Student: The target is molybdopterin-guanine dinucleotide biosynthesis protein A.
Target sequence: MVRETASVGVIVERRDLQSPWADHAWLPTAVLVGAPAAAPWTVLEQTSRVTRYYAGAYELEFFGTDTTMYRENLRSRQPSLWVSLRQTNAAPGIVVNLVTADPAEAESLTETNTDIIEAIAMPIELQTRLAAFVDAHHVEQAFVKRKRDRADPEAMARRDHRRLPQSDTELSGRNNKGEEE
Starting nanobody, the first baseline, numbered sequentially along its chain: QVQLVESGGGLVQPGGSLRLSCAASGSDFSLAQHGWYRQAPGKQRELVAHILGGTITDYADSVKGRFTISRDNAKNTVYLQMNSLKPEDTAVYYCNEEGAAIAYGSGRPRGGYESWGQGTQVTVSS

Modelled complex:
């Protein structure tokens, strides 16, 4: 399985609310490239209503089987990373569940649970790395030139049919889709 | 556009002290990481000290215990207090800011950035 990782630091805010329904909300607000080593959930800044935390360093994973989704992300008007927070019984009451560049993975998390999910602008440095990852693996998968239609019934020898996409397609499914190439 | 302006360099005798300042303008200062780097003649630029927030700091081994990085969010300023200076501390010192990538839901999203100051000379000599 082709895989690459990058370390990112996650910044999360706890915001006090004046509401009878909840006294605070958690929100992932920012991502740092080159995440500093420090205790998770170290307070970075506190005002009267907002506490800003360094939630820690997390691995962002790129899988060779997801290059179509990464390309769709990079081509969008808002290239993004998604950060998912999940409530937990352990202090401080929240954890970072996932950081991903895969929009289908983010959508799946939104549909199935109570996670707090935010799109963070993808840092330019990571856009460059992700683009290079896509070029290295997607080009190899799609680099089969054929004179026949993609629907050619013959096997690999005559058709690299589904590896040369007809159009950008949004995929569902996540980390379990990894196949070695 | 983010601009970083260093000051406080100069000539000092061994064992002396200097305090460098780096004033930032146009930045998301409170969400940024900051660093001091130095470059001696004929050497590569090296990290001296790094800070995130007010309390997460890291130092090169060669300066631990002698140098202290700090910052003041109200003034958008990063400091490097340099004590017990040695001739090998002679270099041009540069301030660095790495701004965080910001959530789109914040109303002011940004993909992150890096900015450098022009540098200030520190010379430690008898």
């Amino acid at each position: 399985m082709v895989r690459e990782t990058a370390s990112v630091g996650v910044i999360v805010e706890r915001r006090d609310l004046q509401s009878p329904w909840a006294d605070h909300a958690w929100l992932p607000t920012a991502v740092l490239v080159g995440a500093p080593a420090a205790a998770p959930w170290t307070v970075l800044e506190q005002t009267s209503r907002v506490t800003r935390y360094y939630a820690g360093a997390y691995e962002l994973e790129f899988f060779g089987t997801d290059t179509t989704m990464y390309r769709e992300n990079l081509r969008s008007r808002q290239p993004s990373l998604w950060v998912s927070l999940r409530q937990t019984n352990a202090a401080p009451g929240i954890v970072v569940n996932l950081v991903t560049a895969d929009p289908a993975e983010a959508e799946s998390l939104t549909e199935t649970n109570t996670d707090i999910i935010e799109a963070i602008a993808m840092p330019i440095e990571l856009q460059t790395r992700l683009a290079a990852f896509v070029d290295a693996h997607h080009v190899e998968q799609a680099f089969v030139k054929r004179k026949r239609d993609r629907a050619d019934p013959e096997a690999m020898a005559r058709r690299d049919h589904r590896r040369l996409p007809q159009s950008d397609t949004e995929l569902s499914g996540r980390n379990n889709k990894g196949e070695e190439e | 556009q983010v601009q970083l302006v260093e000051s406080g360099g100069g000539l000092v005798q061994p064992g002396g002290s200097l305090r460098l300042s780096c004033a930032a303008s146009g930045s998301d200062f409170s969400l940024a990481q900051h660093g001091w780097y130095r470059q001696a003649p004929g050497k590569q630029r090296e990290l001296v000290a790094h800070i995130l927030g007010g309390t997460i700091t890291d130092y090169a081994d060669s300066v631990k215990g002698r140098f202290t990085i700090s910052r003041d969010n109200a003034k958008n300023t990063v400091y490097l207090q340099m004590n017990s200076l040695k001739p090998e501390d002679t270099a041009v010192y540069y301030c660095n800011e790495e701004g965080a990538a910001i959530a789109y839901g914040s109303g002011r999203p940004r993909g992150g950035y890096e900015s450098w100051g022009q540098g200030t000379q520190v010379t430690v000599s008898s």
Every structure and binding effect discussed here is a computer prediction; none was measured in a laboratory. Does A101S, in CDR3, retain, exceed or fall short of the baseline's binding?

Tutor: It is predicted to fall far short. In the baseline, the binder's A101 shares a backbone-to-backbone H-bond with the target's V31 and sits against its P123. With S101 the model settles on no trustworthy pose, so there are no new contacts to read. Serine is only slightly larger but polar, which may suit this spot poorly in this sequence. The baseline stays.

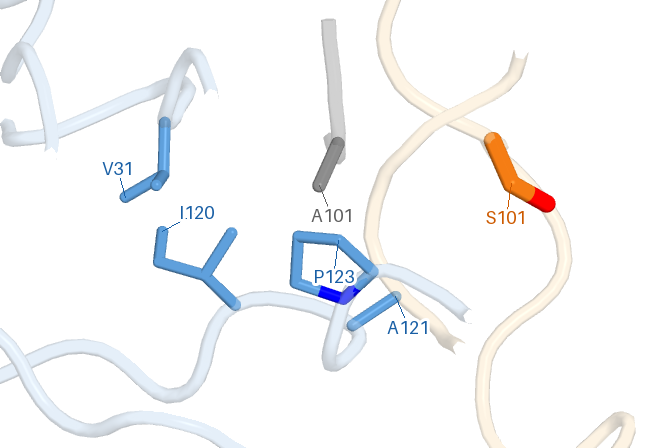
A101S laid onto the earlier design's pose, with the old side chain gray, the new one orange and target residues V31, I120, A121 and P123 blue. The close-ups each come from a single predicted structure, whose polar contacts are dashed; a bond that most other predictions lack is treated as absent in the text.

Student: How does A100L+A101L, also in CDR3, change affinity for the target?

Tutor: It probably lowers it, by a large margin. A100 rests on the target's L32, and A101 has the V31 and P123 contacts just described. The double mutant gives no reliable pose. Two small side chains become bulky ones, so crowding is a fair inference, but the pair can't tell us which leucine matters more. The baseline is unchanged.

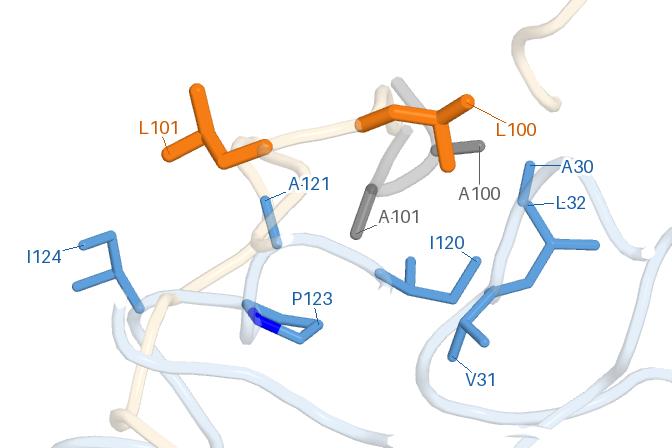
A100L+A101L laid onto the earlier design's pose, near target residues A30, V31, L32, I120, A121, P123 and I124.

Student: Had the designers chosen I56L, in CDR2, would the binder have held onto the target more firmly?

Tutor: No, much less firmly, according to the prediction. I56 nestles among the target's A38, T42, L44 and Y54. Leucine is just as greasy and the same size, yet the pose becomes unreliable. What differs is where the side chain branches, so this pocket may be sensitive to shape. I56 stays in the baseline.

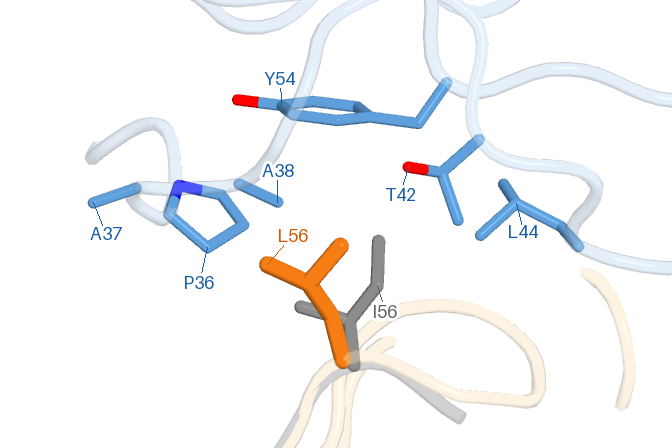
I56L laid onto the earlier design's pose, near target residues P36, A37, A38, T42, L44 and Y54.

Student: Does A103V, in CDR3, retain, exceed or fall short of the baseline's binding?

Tutor: The model has it falling far short. A103 pairs backbone to backbone with the target's T29 and also touches that residue with its side chain. V103 yields no dependable pose. Valine is bulkier, and there may be little room for it beside the T29 strand. The baseline keeps A103.

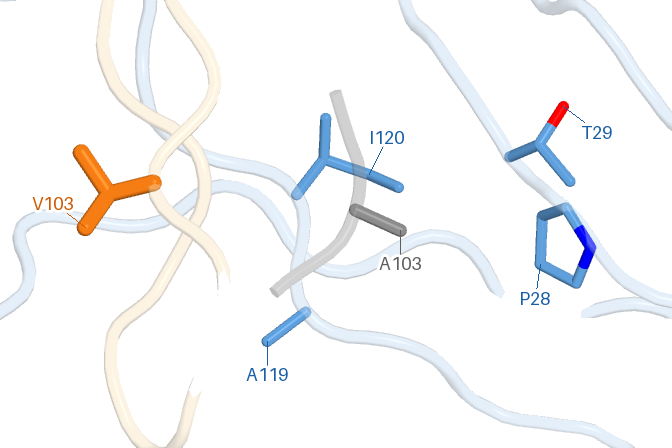
A103V laid onto the earlier design's pose, near target residues P28, T29, A119 and I120.

Student: How does Q33M, in CDR1, change affinity for the target?

Tutor: It probably raises it, and by a lot. Q33 lies against the target's L32; M33 lies against P36 instead. Meanwhile the binder's E98 gains contact with L32 and a side-chain H-bond to the backbone of V33. A nonpolar side chain plausibly suits this greasy patch better than a polar glutamine. Q33M joins the baseline.

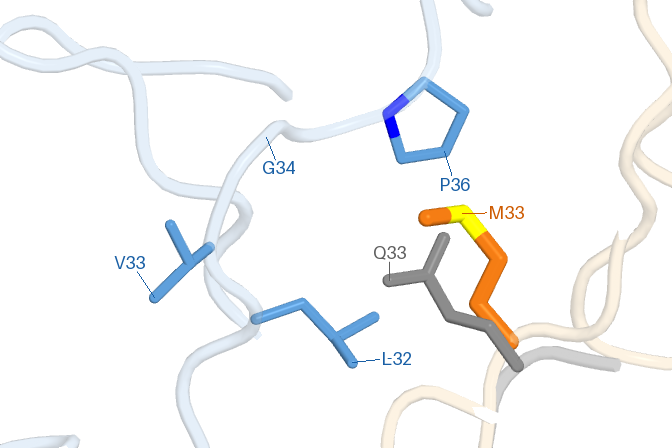
Q33M, near target residues L32, V33, G34 and P36.

Student: Now on the baseline with M33: had the designers chosen A101S+I102Y, would the binder have held on more firmly?

Tutor: Yes, more firmly, the model predicts, though the gain is smaller than the previous one. S101 keeps the backbone H-bond with V31 and the P123 contact, and its side chain adds an H-bond to the backbone of A121. Y102 keeps its own backbone H-bond with A121 and now covers A30. One backbone H-bond, from the binder's Y104 to A119, disappears. The serine's polarity and the tyrosine's broad ring could both help, but this round can't divide the credit. A101S failed alone on the starting design, so its effect seems to depend on context. Both mutations enter the baseline.

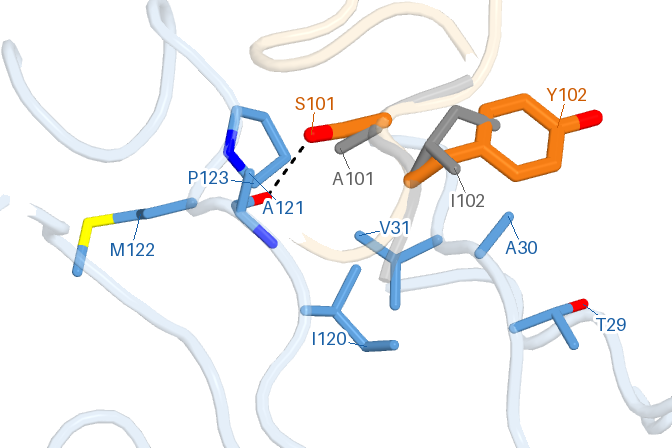
A101S+I102Y, near target residues T29, A30, V31, I120, A121, M122 and P123.

Student: How does Y102N+A103M change affinity for the target?

Tutor: It probably lowers it sharply. Y102 loses its contact with A30 and its H-bond with A121, and neither N102 nor M103 finds a lasting contact. The whole pose shifts. Asparagine lacks tyrosine's aromatic ring, and methionine is much larger than alanine; either could be responsible. The baseline remains as it was.

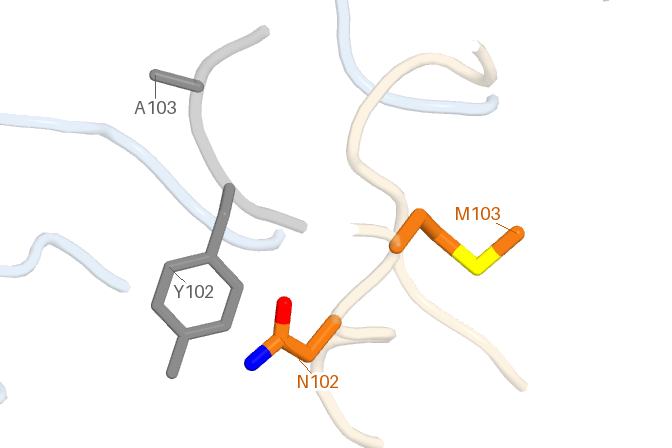
Y102N+A103M, with the old binder laid onto the new pose and no target residue close enough to be drawn.

Student: Does L31I+T55K, one mutation in CDR1 and one in CDR2, retain, exceed or fall short of the baseline's binding?

Tutor: It falls far short, by prediction. Yet L31 only grazes the target's E45 and R52, and T55 only grazes T42. Afterwards I31 lightly touches L32, K55 remains near T42, and the binder's H50 loses P36. Those modest changes don't explain so large a drop, and the two mutations aren't separated. Neither is kept.

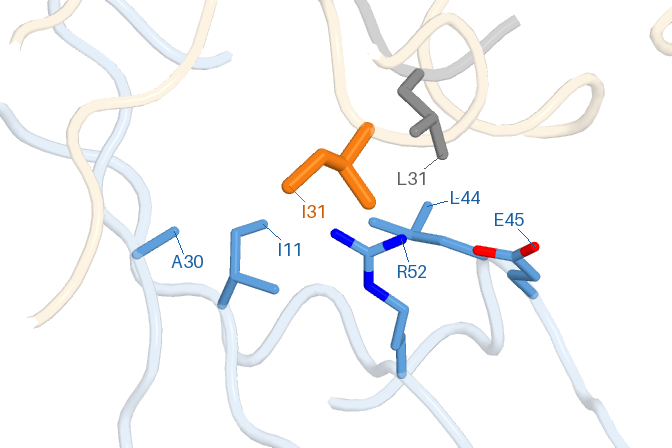
The L31I part of the double mutant, near target residues I11, A30, L44, E45 and R52.

Student: Had the designers chosen M33F+S101M, would the binder have held onto the target more firmly?

Tutor: No, far less firmly, the model expects. In this baseline M33 lies on A35, while S101 H-bonds with V31 and A121 and touches P123. The double mutant has no credible pose. Methionine at 101 is bulkier than serine and can't replace its side-chain H-bond, while phenylalanine at 33 brings a rigid ring. Either might be at fault. The baseline holds.

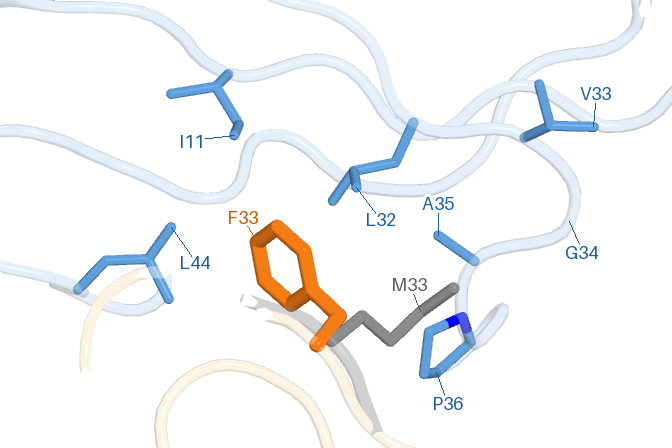
The M33F part of the double mutant laid onto the earlier design's pose, near target residues I11, L32, V33, G34, A35, P36 and L44.

Student: Does S101T+Y102P retain, exceed or fall short of the baseline's binding?

Tutor: Far short, in the model's view. T101 has no stable contact, and P102 merely grazes the target's E13, so the H-bonds with V31 and A121 are gone. The pose moves, and A100 leaves L32. Proline lacks tyrosine's aromatic ring and stiffens the backbone, a plausible cause, though threonine's share is unknown. The baseline keeps S101 and Y102.

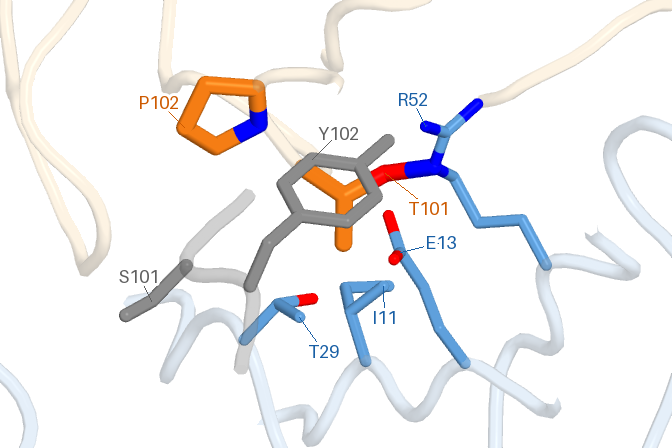
S101T+Y102P, with the old binder laid onto the new pose, near target residues I11, E13, T29 and R52.

Student: How does E98Y+G99M, in CDR3, change affinity for the target?

Tutor: It probably lowers it greatly. E98 sits against V33, and G99 just brushes L32. In the shifted pose, Y98 lands on the target's R174 instead, and M99 has no steady partner. M33, H50 and I56 lose contacts with A35, P36 and A39. Both new side chains are bulkier, which may push the loop away. The baseline stands.

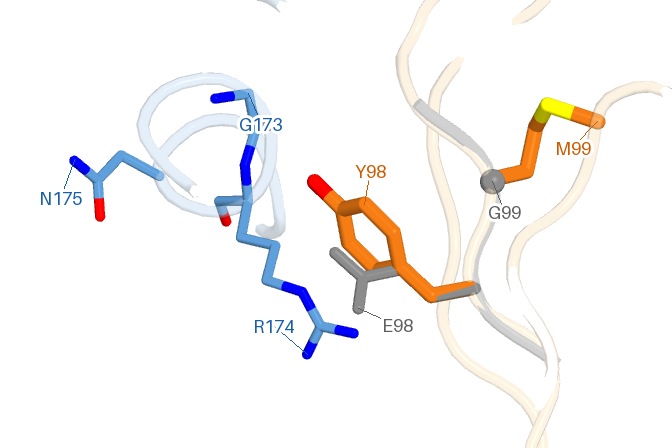
E98Y+G99M, with the old binder laid onto the new pose, near target residues G173, R174 and N175.

Student: Had the designers chosen Y102F, would the binder have held onto the target more firmly?

Tutor: No, much less firmly, by prediction. F102 keeps the aromatic ring and loses only the hydroxyl, yet no trustworthy pose emerges. Y102's known contacts, with A30 and through its backbone with A121, don't show the hydroxyl at work, so they leave this result unexplained. Y102 stays.

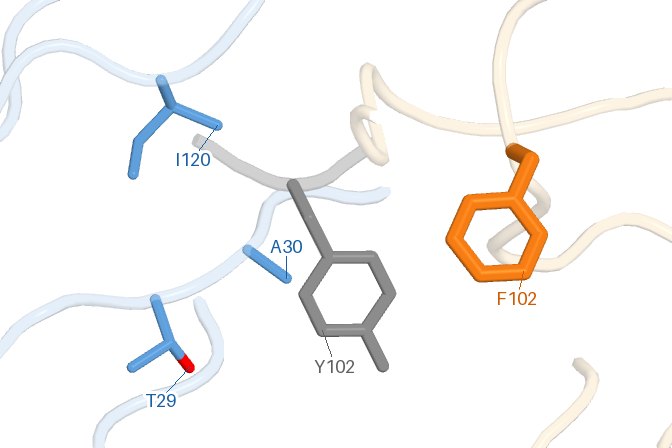
Y102F laid onto the earlier design's pose, near target residues T29, A30 and I120.

Student: Does E98D retain, exceed or fall short of the baseline's binding?

Tutor: It is expected to fall far short. Aspartate keeps the negative charge but is shorter, and the model loses confidence in the pose. E98 rests on V33, so the shorter side chain may not reach as well. The baseline keeps E98.

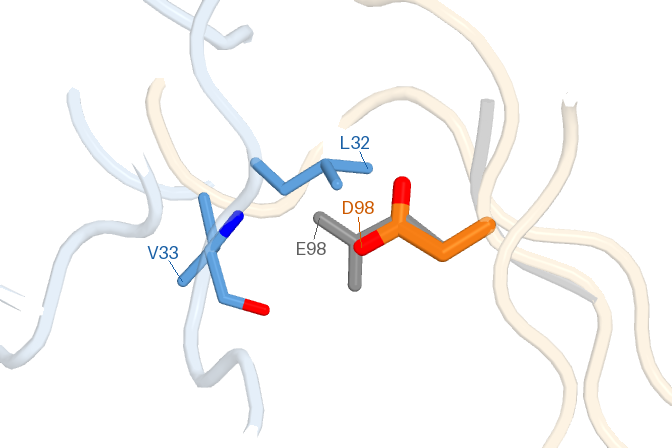
E98D laid onto the earlier design's pose, near target residues L32 and V33.

Student: How does M33N change affinity for the target?

Tutor: It probably lowers it, again by a large margin. N33 gains an H-bond to the target's R52, but in a different pose, and M33's contact with A35 is gone. A small polar side chain seems a poor substitute for methionine on a nonpolar surface. M33 stays.

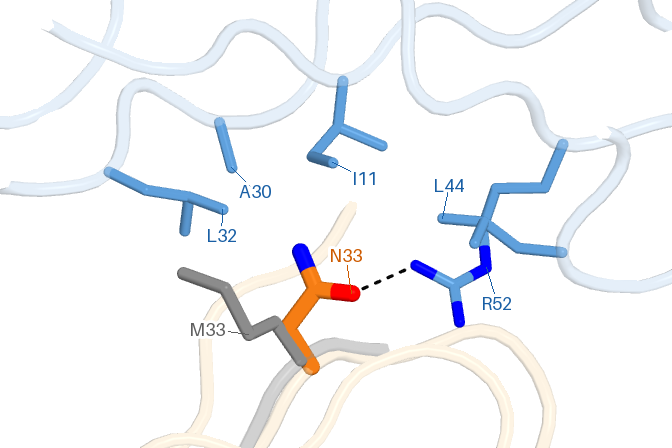
M33N, with the old binder laid onto the new pose, near target residues I11, A30, L32, L44 and R52.

Student: Had the designers chosen E98W, would the binder have held on more firmly?

Tutor: No, far less firmly, the model suggests. W98 does cover L32, and I56 gains L44, but the pose shifts: M33 loses A35, L52 loses Y54 and I56 loses A39. Tryptophan's size probably displaces its neighbours. The baseline is unchanged.

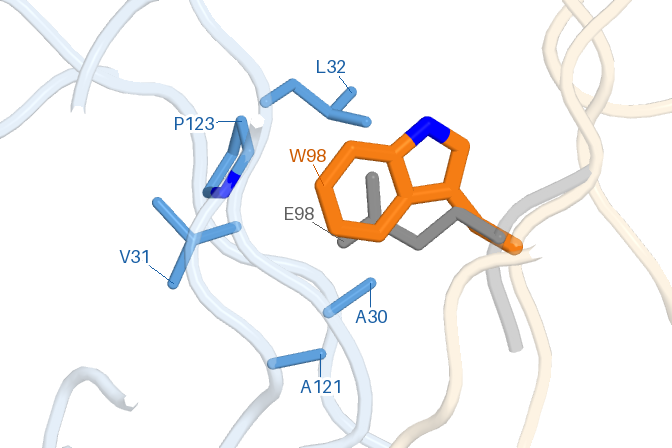
E98W, with the old binder laid onto the new pose, near target residues A30, V31, L32, A121 and P123.

Student: Which design is best overall, then?

Tutor: The starting nanobody with Q33M+A101S+I102Y. It is predicted to bind far better than the start, though confidence in its interface is only moderate.
Final sequence: QVQLVESGGGLVQPGGSLRLSCAASGSDFSLAMHGWYRQAPGKQRELVAHILGGTITDYADSVKGRFTISRDNAKNTVYLQMNSLKPEDTAVYYCNEEGASYAYGSGRPRGGYESWGQGTQVTVSS

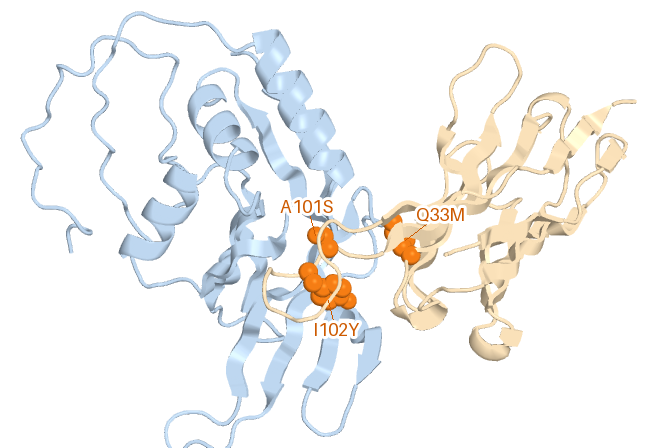
The whole final complex, target pale blue and binder pale orange, with the side chains that differ from the start as orange spheres.

Student: So what does this target want from a binder?

Tutor: The predictions favor a snug, mostly nonpolar fit along the target's 29–36 stretch, fastened by CDR3 H-bonds to V31, A121 and I124. Position 33 wants a flexible nonpolar side chain: methionine beats glutamine and asparagine, while phenylalanine failed only alongside S101M. Position 56 wants isoleucine, not leucine. Position 98 wants glutamate: aspartate and tryptophan each fail alone, and tyrosine fails alongside G99M.

At 101 and 102, serine and tyrosine work together on the M33 background. Serine alone failed without that background, and phenylalanine can't stand in for Y102. Position 103 favors small alanine; valine fails alone, and methionine fails in a pair. Position 100 probably wants a small residue too, but leucine was tried there only in a pair. Positions 31 and 55 remain unresolved.

L52, Y104 and G111 also contact the target, though no round changes them. Avoid added bulk in CDR3 and polar replacements at 33, and don't assume that a close chemical relative will be tolerated.